# Fitting a minibinder to a GIY-YIG protein

The target, a GIY-YIG domain-containing protein from Cyanophyceae, or possibly one domain of it: MDLIETEASRLLEIFATTSFLDCHPLTREFLTVPARPGIYGFRHMDEELLYIGKAGDIRQRLRGGHKALGWAFIDRLDPDAVRIVAVVLGYQAWLQSLEIEARMIQTVRPRYNSRIRQLE

The 70-residue starting binder: SLKEKFSSMSYKERREFVKESMIKEERELLELGLEEDDEAAVSEEAKELNRLAYDVYTETMKQELAEAQQ

The predicted pose of the binder on its target:
Amino acid sequence: MDLIETEASRLLEIFATTSFLDCHPLTREFLTVPARPGIYGFRHMDEELLYIGKAGDIRQRLRGGHKALGWAFIDRLDPDAVRIVAVVLGYQAWLQSLEIEARMIQTVRPRYNSRIRQLE
Amino acid sequence: SLKEKFSSMSYKERREFVKESMIKEERELLELGLEEDDEAAVSEEAKELNRLAYDVYTETMKQELAEAQQ
């Protein structure tokens, strides 16, 4: 298993096994979410992973308006049933974050990463 | 302005407007071969709409759920 696949598998395990109650709630300013580089996801209370993304500043990315939360609004998901899991990446893993994120998305195919394909 | 237009809509109109805008934006990105998650590819107007939708989502949906349970 190559380095990208190893890191993608590690992060997916964290995303799947983090208790929903330990994930960050949806708030106005996302202050519990780190303002750091990393990979994040939106978790549903039923344990579905709704979206996977990466950002140089995860908090700022969420504050800036996010399409996945727009879809949660459209789909009428209870906002108390959607939370954020985030893993800050060190420098070396961050340099590979584009490929790591792509592998994670390919593995899970979260519903909100490509909504049009699921509606068709 | 987008904020003024959005504020004048009903809840149902806001949901339809956001849905139509998000479908159009996603199609345009796919036709150009751009990543849906790429912050640089998403327009500032789409980001603003998503922020407005989030405010409605977290405040209005909680109110509607509470009222429906009465």

The site centres on a helical stretch of the target from Lys67 to Ile74, including Trp71 and Phe73. The binder meets it and the surrounding surface with helices 2 and 3 and their connecting loop. All structures and outcomes here are computed predictions, untested by experiment.

Each mutant is made from, and compared with, the template, meaning the best design so far. Replacements are always in the binder and carry forward only when a mutant becomes the template.

## Helix 2 and the early turns of helix 3

What happens with glutamate in place of Ile23, which rests on the target's Trp71 and Ile116, and isoleucine in place of Thr58, which grazes its Pro79? Predicted binding is about the same. Glu23 keeps only Trp71, while Ile58 reaches the target's Arg28, so loss and gain may cancel.

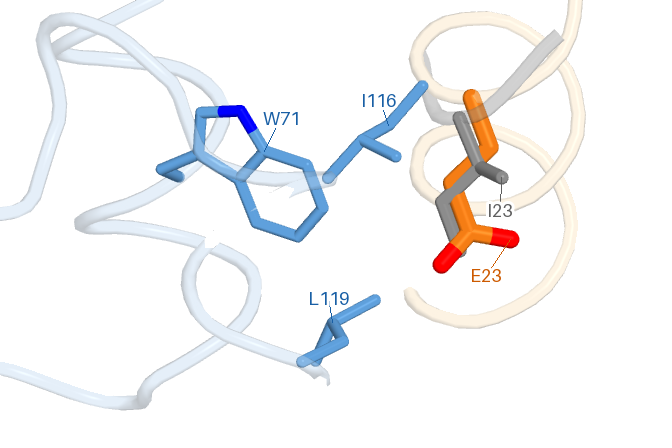
Glutamate (orange) in place of Ile23 (gray), with target Trp71, Ile116 and Leu119 (blue). These views use one predicted model apiece and draw its polar contacts as dashes; only those that persist from model to model count as bonds in the text.

Tyr11 lies against the target's Phe73, so what does phenylalanine in its place do? This mutant is a better predicted binder and becomes the template. Phe11 keeps the contact, and the binder's Met61 now meets Phe73 too. A ring without a hydroxyl probably suits this nonpolar patch better.

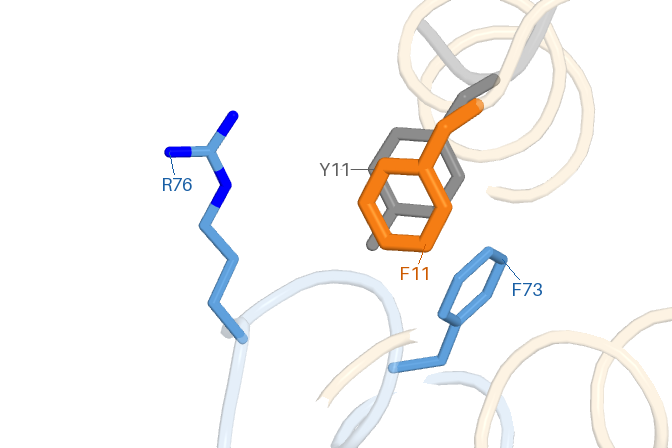
Phenylalanine in place of Tyr11, with target Phe73 and Arg76.

What about aspartate in place of Leu34, which has no lasting target contact, and asparagine in place of Arg51, which hydrogen-bonds to the backbone of target Gly64? The pair is expected to hurt. Asp34 finds no partner, and the shorter Asn51 only brushes target Arg63 and Gly65, so the lost bond may contribute.

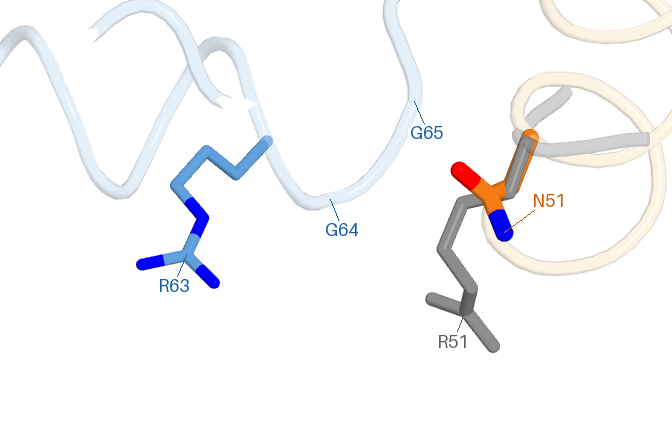
Asparagine in place of Arg51, with target Arg63, Gly64 and Gly65.

Does alanine in place of Arg14 matter, when the arginine only skims the target's Phe73? The mutant is predicted to bind worse. Alanine skims the same ring, leaving the result unexplained by contacts.

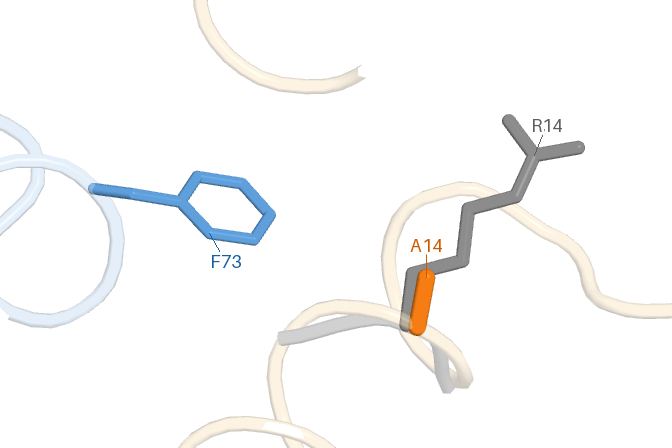
Alanine in place of Arg14, with target Phe73.

How does aspartate fare in place of Glu26, here in faint contact with target Trp71 and Arg115? It is expected to reduce affinity. Asp26 settles against target Ile116, but its shorter side chain may position the charge less well.

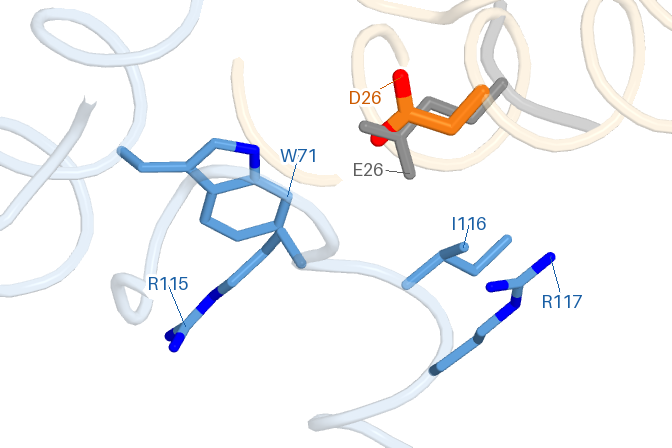
Aspartate in place of Glu26, with target Trp71, Arg115 and Ile116.

What if tyrosine returns in place of Phe11, on target Phe73, and also goes in place of Asn50, on target Gly65 and His66? A weaker binder is expected. Tyr50 adds target Lys67, but the binder's Met61 and Lys62 lose packing. Undoing the favorable replacement at position 11 could account for this, so Tyr50's own effect is unclear.

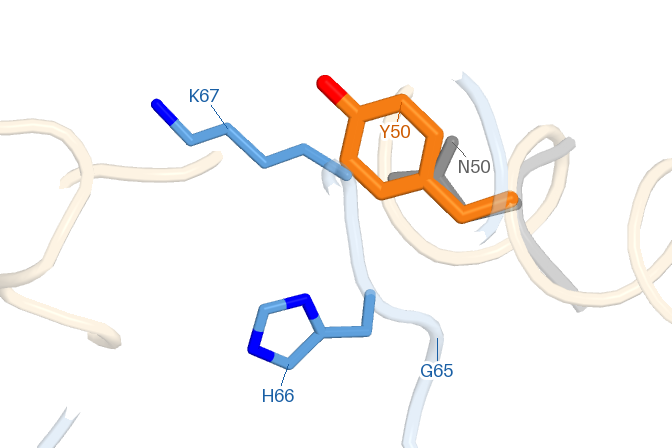
Tyrosine in place of Asn50, with target Gly65, His66 and Lys67.

## The tyrosines of helix 3

Tyr57 sits among target Ala72, Phe73, Leu77 and Pro79, hydrogen-bonding to the Leu77 backbone. What follows from leucine in its place, with tryptophan in place of the lightly engaged Glu26? The mutant is predicted to bind far worse. Trp26 reaches target Ile116 and Glu120, but Leu57 loses Leu77 altogether. The tyrosine's reach and hydroxyl probably matter, though either replacement could be responsible.

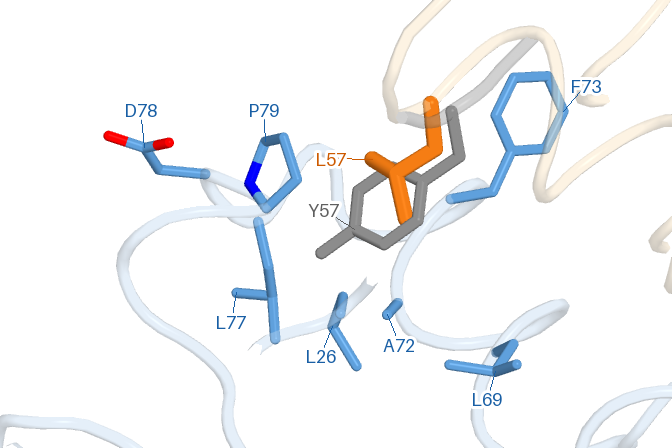
Leucine in place of Tyr57, with target Ala72, Phe73, Leu77 and Pro79.

Tyr54 touches target Leu26, Thr27, Phe30 and Leu69, and Arg15 touches target Phe73 and Arg76; they hydrogen-bond to the target backbone at Thr27 and Ile74, respectively. What about leucine in place of Tyr54 and asparagine in place of Arg15? This is a far poorer predicted binder. Leu54 retains only Phe30 and Leu69, and Asn15 only Phe73, bonding to its backbone. Both shorter side chains seem to leave useful surface uncovered.

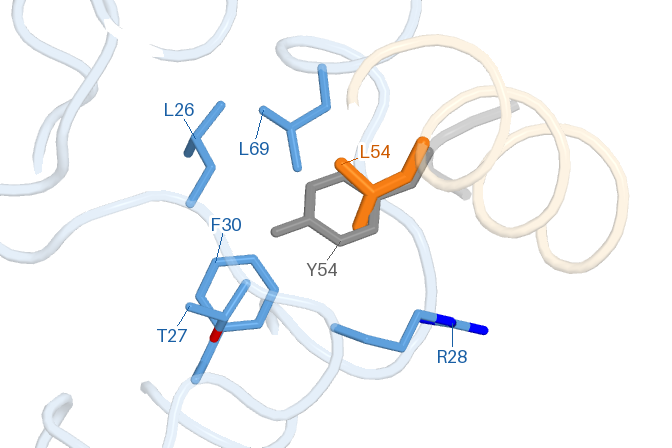
Leucine in place of Tyr54, with target Leu26, Thr27, Phe30 and Leu69.

## The loop and the rim

What comes of tyrosine in place of Arg14, which skims target Phe73, and tryptophan in place of Asp37, which grazes target Tyr51 and Lys67? Together they are expected to hurt greatly. Tyr14 presses on Phe73, while Trp37 makes only glancing contacts. Trading a small acid near a lysine for a bulky ring may be part of the cost.

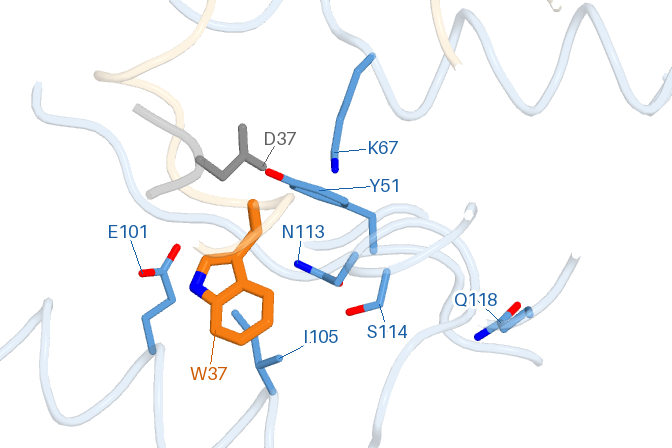
Tryptophan in place of Asp37, with target Tyr51, Lys67 and Glu101.

And leucine in place of Lys47, which just reaches target Gly64 and Gly65? Expected affinity is essentially unchanged. Leucine touches them just as lightly, suggesting that the charge here matters little.

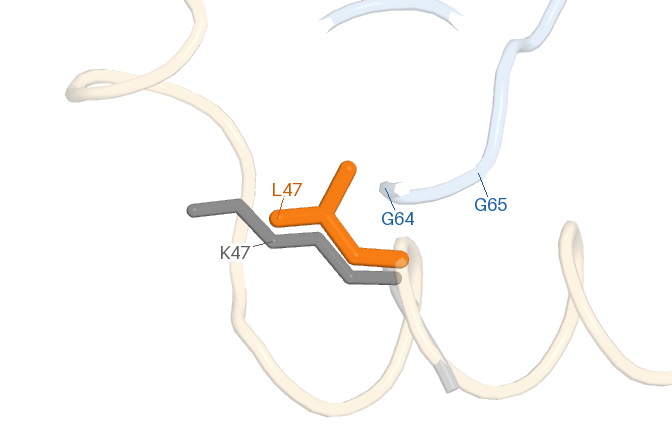
Leucine in place of Lys47, with target Gly64 and Gly65.

What happens with glutamate in place of Leu29, which lacks a steady target partner, and valine in place of Glu59, which brushes target Arg28? The mutant is expected to be a weaker binder. Glu29 forms a salt bridge with target Lys67, but Val59 holds no contact and the binder's Met61 leaves target Pro79. The new charge pair may not repay these losses.

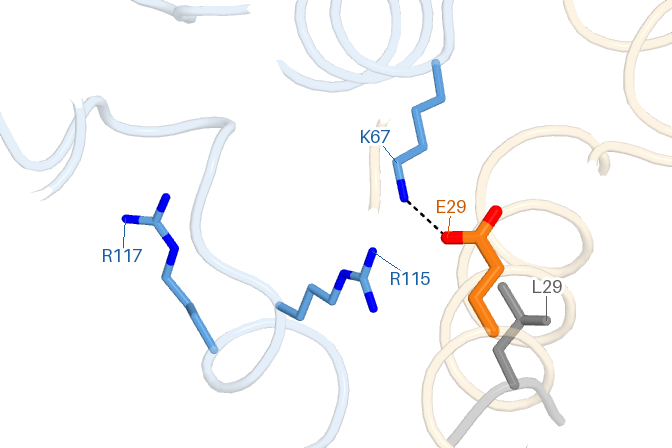
Glutamate in place of Leu29, with target Lys67, Arg115 and Arg117.

Glu25 has no regular contact with the target, so what does phenylalanine do in its place? It is expected to reduce affinity. The ring finds no partner either, and the binder's Met61 and Lys62 lose packing on target Phe73 and Asp80, suggesting an indirect effect.

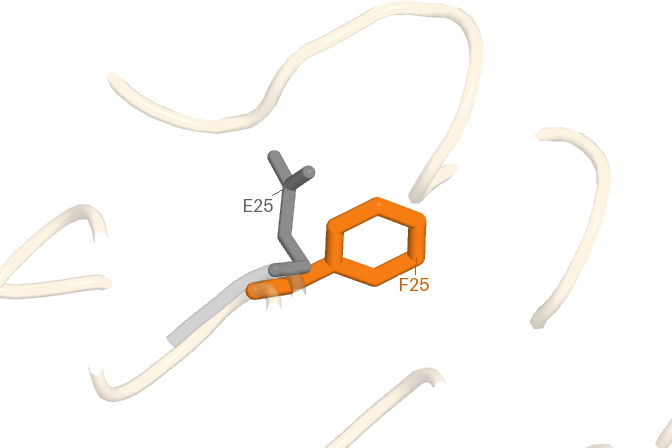
Phenylalanine in place of Glu25, with no target residue close enough to draw.

What about leucine in place of Arg27, currently without a stable target contact, and arginine in place of Glu39, which lies against target Arg61? The result is a poorer predicted binder. Leu27 hardly reaches target Ile116, and Arg39 puts a positive charge beside Arg61, making repulsion a plausible contributor.

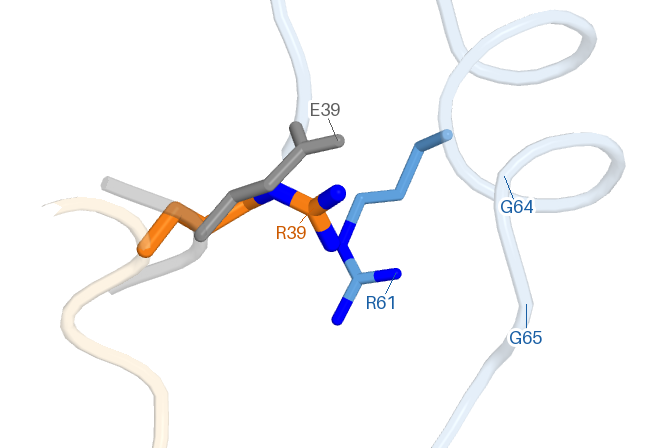
Arginine in place of Glu39, with target Arg61, Gly64 and Gly65.

How does tryptophan fare in place of Met61, which nestles against target Phe73, Arg76 and Pro79? It is expected to hurt. Trp61 trades Phe73 for target Asp78, and the binder's Lys62 and Leu65 lose their packing, as though the large ring crowds its neighbors.

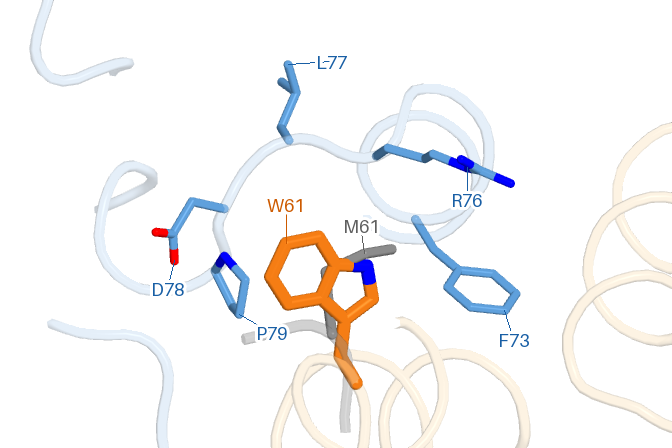
Tryptophan in place of Met61, with target Phe73, Arg76, Asp78 and Pro79.

## The middle of helix 2 and the loop beyond

Met22 covers target Lys67, Gly70 and Trp71, while Leu30 grazes target Ile116 and Arg117. What follows from asparagine in place of Met22 and isoleucine in place of Leu30? The mutant is predicted to bind about equally well. Asn22 loses Gly70 but hydrogen-bonds to the Lys67 backbone, and Ile30 sits more snugly, perhaps an even trade.

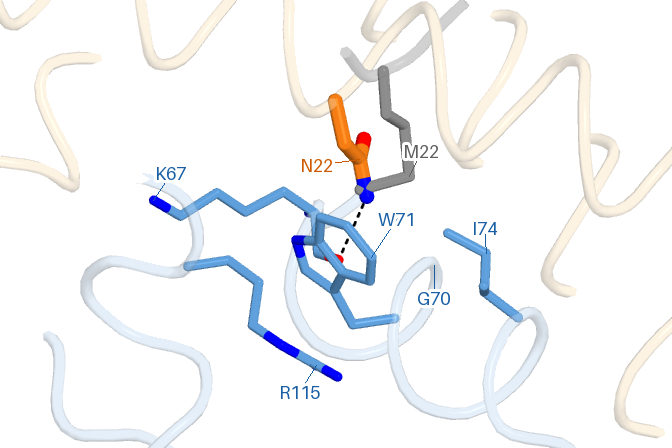
Asparagine in place of Met22, with target Lys67, Gly70 and Trp71.

What about leucine in place of that same Met22, with threonine in place of Val18, which rests on target Phe73 and Ile74? The pair is expected to enhance affinity, and both join the template. Each position keeps its partners, while the binder's Arg14, Lys19 and Glu26 gain contacts with target Phe73, Trp71 and Ser114, respectively. Similar sizes with different shapes may seat the helix better, though neither replacement can be credited alone.

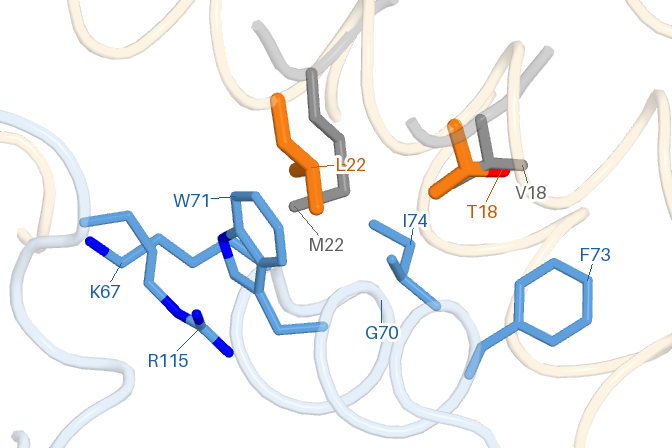
Leucine in place of Met22 and threonine in place of Val18, with target Lys67, Gly70, Trp71, Phe73 and Ile74.

What if arginine goes in place of Thr18, on target Phe73 and Ile74, and isoleucine in place of Ala68, which brushes target Arg76? A much weaker binder is expected. Arg18 keeps both partners and Ile68 leans on Arg76, but the three contacts just gained give way to others. Position 18 may lack room for a long, charged side chain.

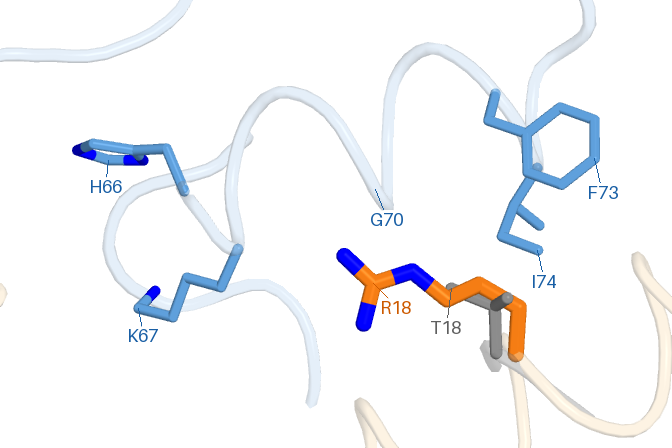
Arginine in place of Thr18, with target Gly70, Phe73 and Ile74.

Neither Glu35 nor Glu45 steadily touches the target, so what do aspartate in place of Glu35 and alanine in place of Glu45 do? They are expected to help, and the mutant becomes the template. Neither gains a contact, but the binder's Asp37 forms a salt bridge with target Lys67, while Glu26 of the binder leaves target Ser114. The loop may settle differently, although the contacts establish no cause.

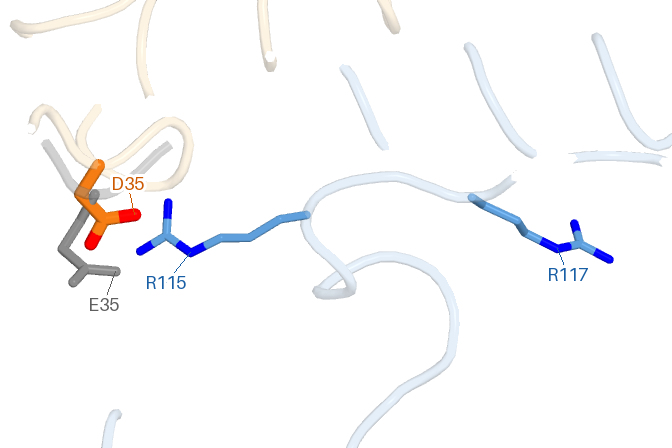
Aspartate in place of Glu35, with target Arg115 and Arg117.

## The whole interface

The best design of the series carries Phe11, Thr18, Leu22, Asp35 and Ala45, and is predicted to bind far better than the start, with a confidently modelled interface.

Its sequence: SLKEKFSSMSFKERREFTKESLIKEERELLELGLDEDDEAAVSEAAKELNRLAYDVYTETMKQELAEAQQ

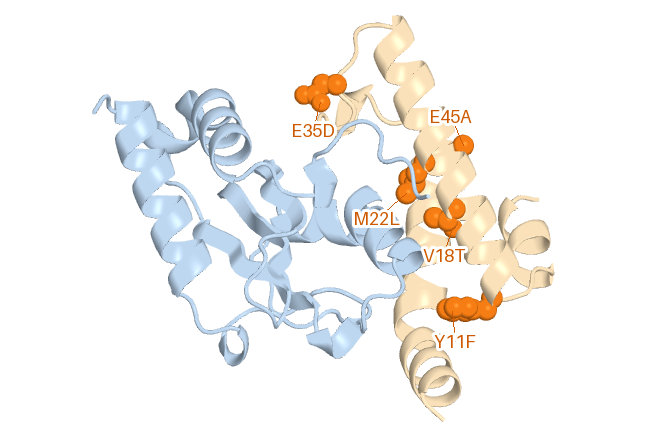
The final complex, with the target pale blue, the binder pale orange and side chains that differ from the start as orange spheres.

The predictions favor surrounding the target's Phe73 with largely nonpolar side chains: phenylalanine at binder position 11, tyrosine at 57 and flexible methionine at 61. Along helix 2, they favor compact threonine at 18 paired with leucine at 22, and retaining Arg14 and Glu26. The binder's Arg15, Arg51, Tyr54 and Tyr57 combine packing with hydrogen bonds to the target backbone and appear worth keeping, although each is replaced only alongside another residue. In the binder's loop, acids at 36, 37 and 39 suit the target's Lys67 and Arg61.

The predictions disfavor large rings at binder positions 25 and 61. With the caution due to paired replacements, they also argue against tryptophan at 37, arginine at 18 or 39, and shortening the side chains that reach the target's backbone.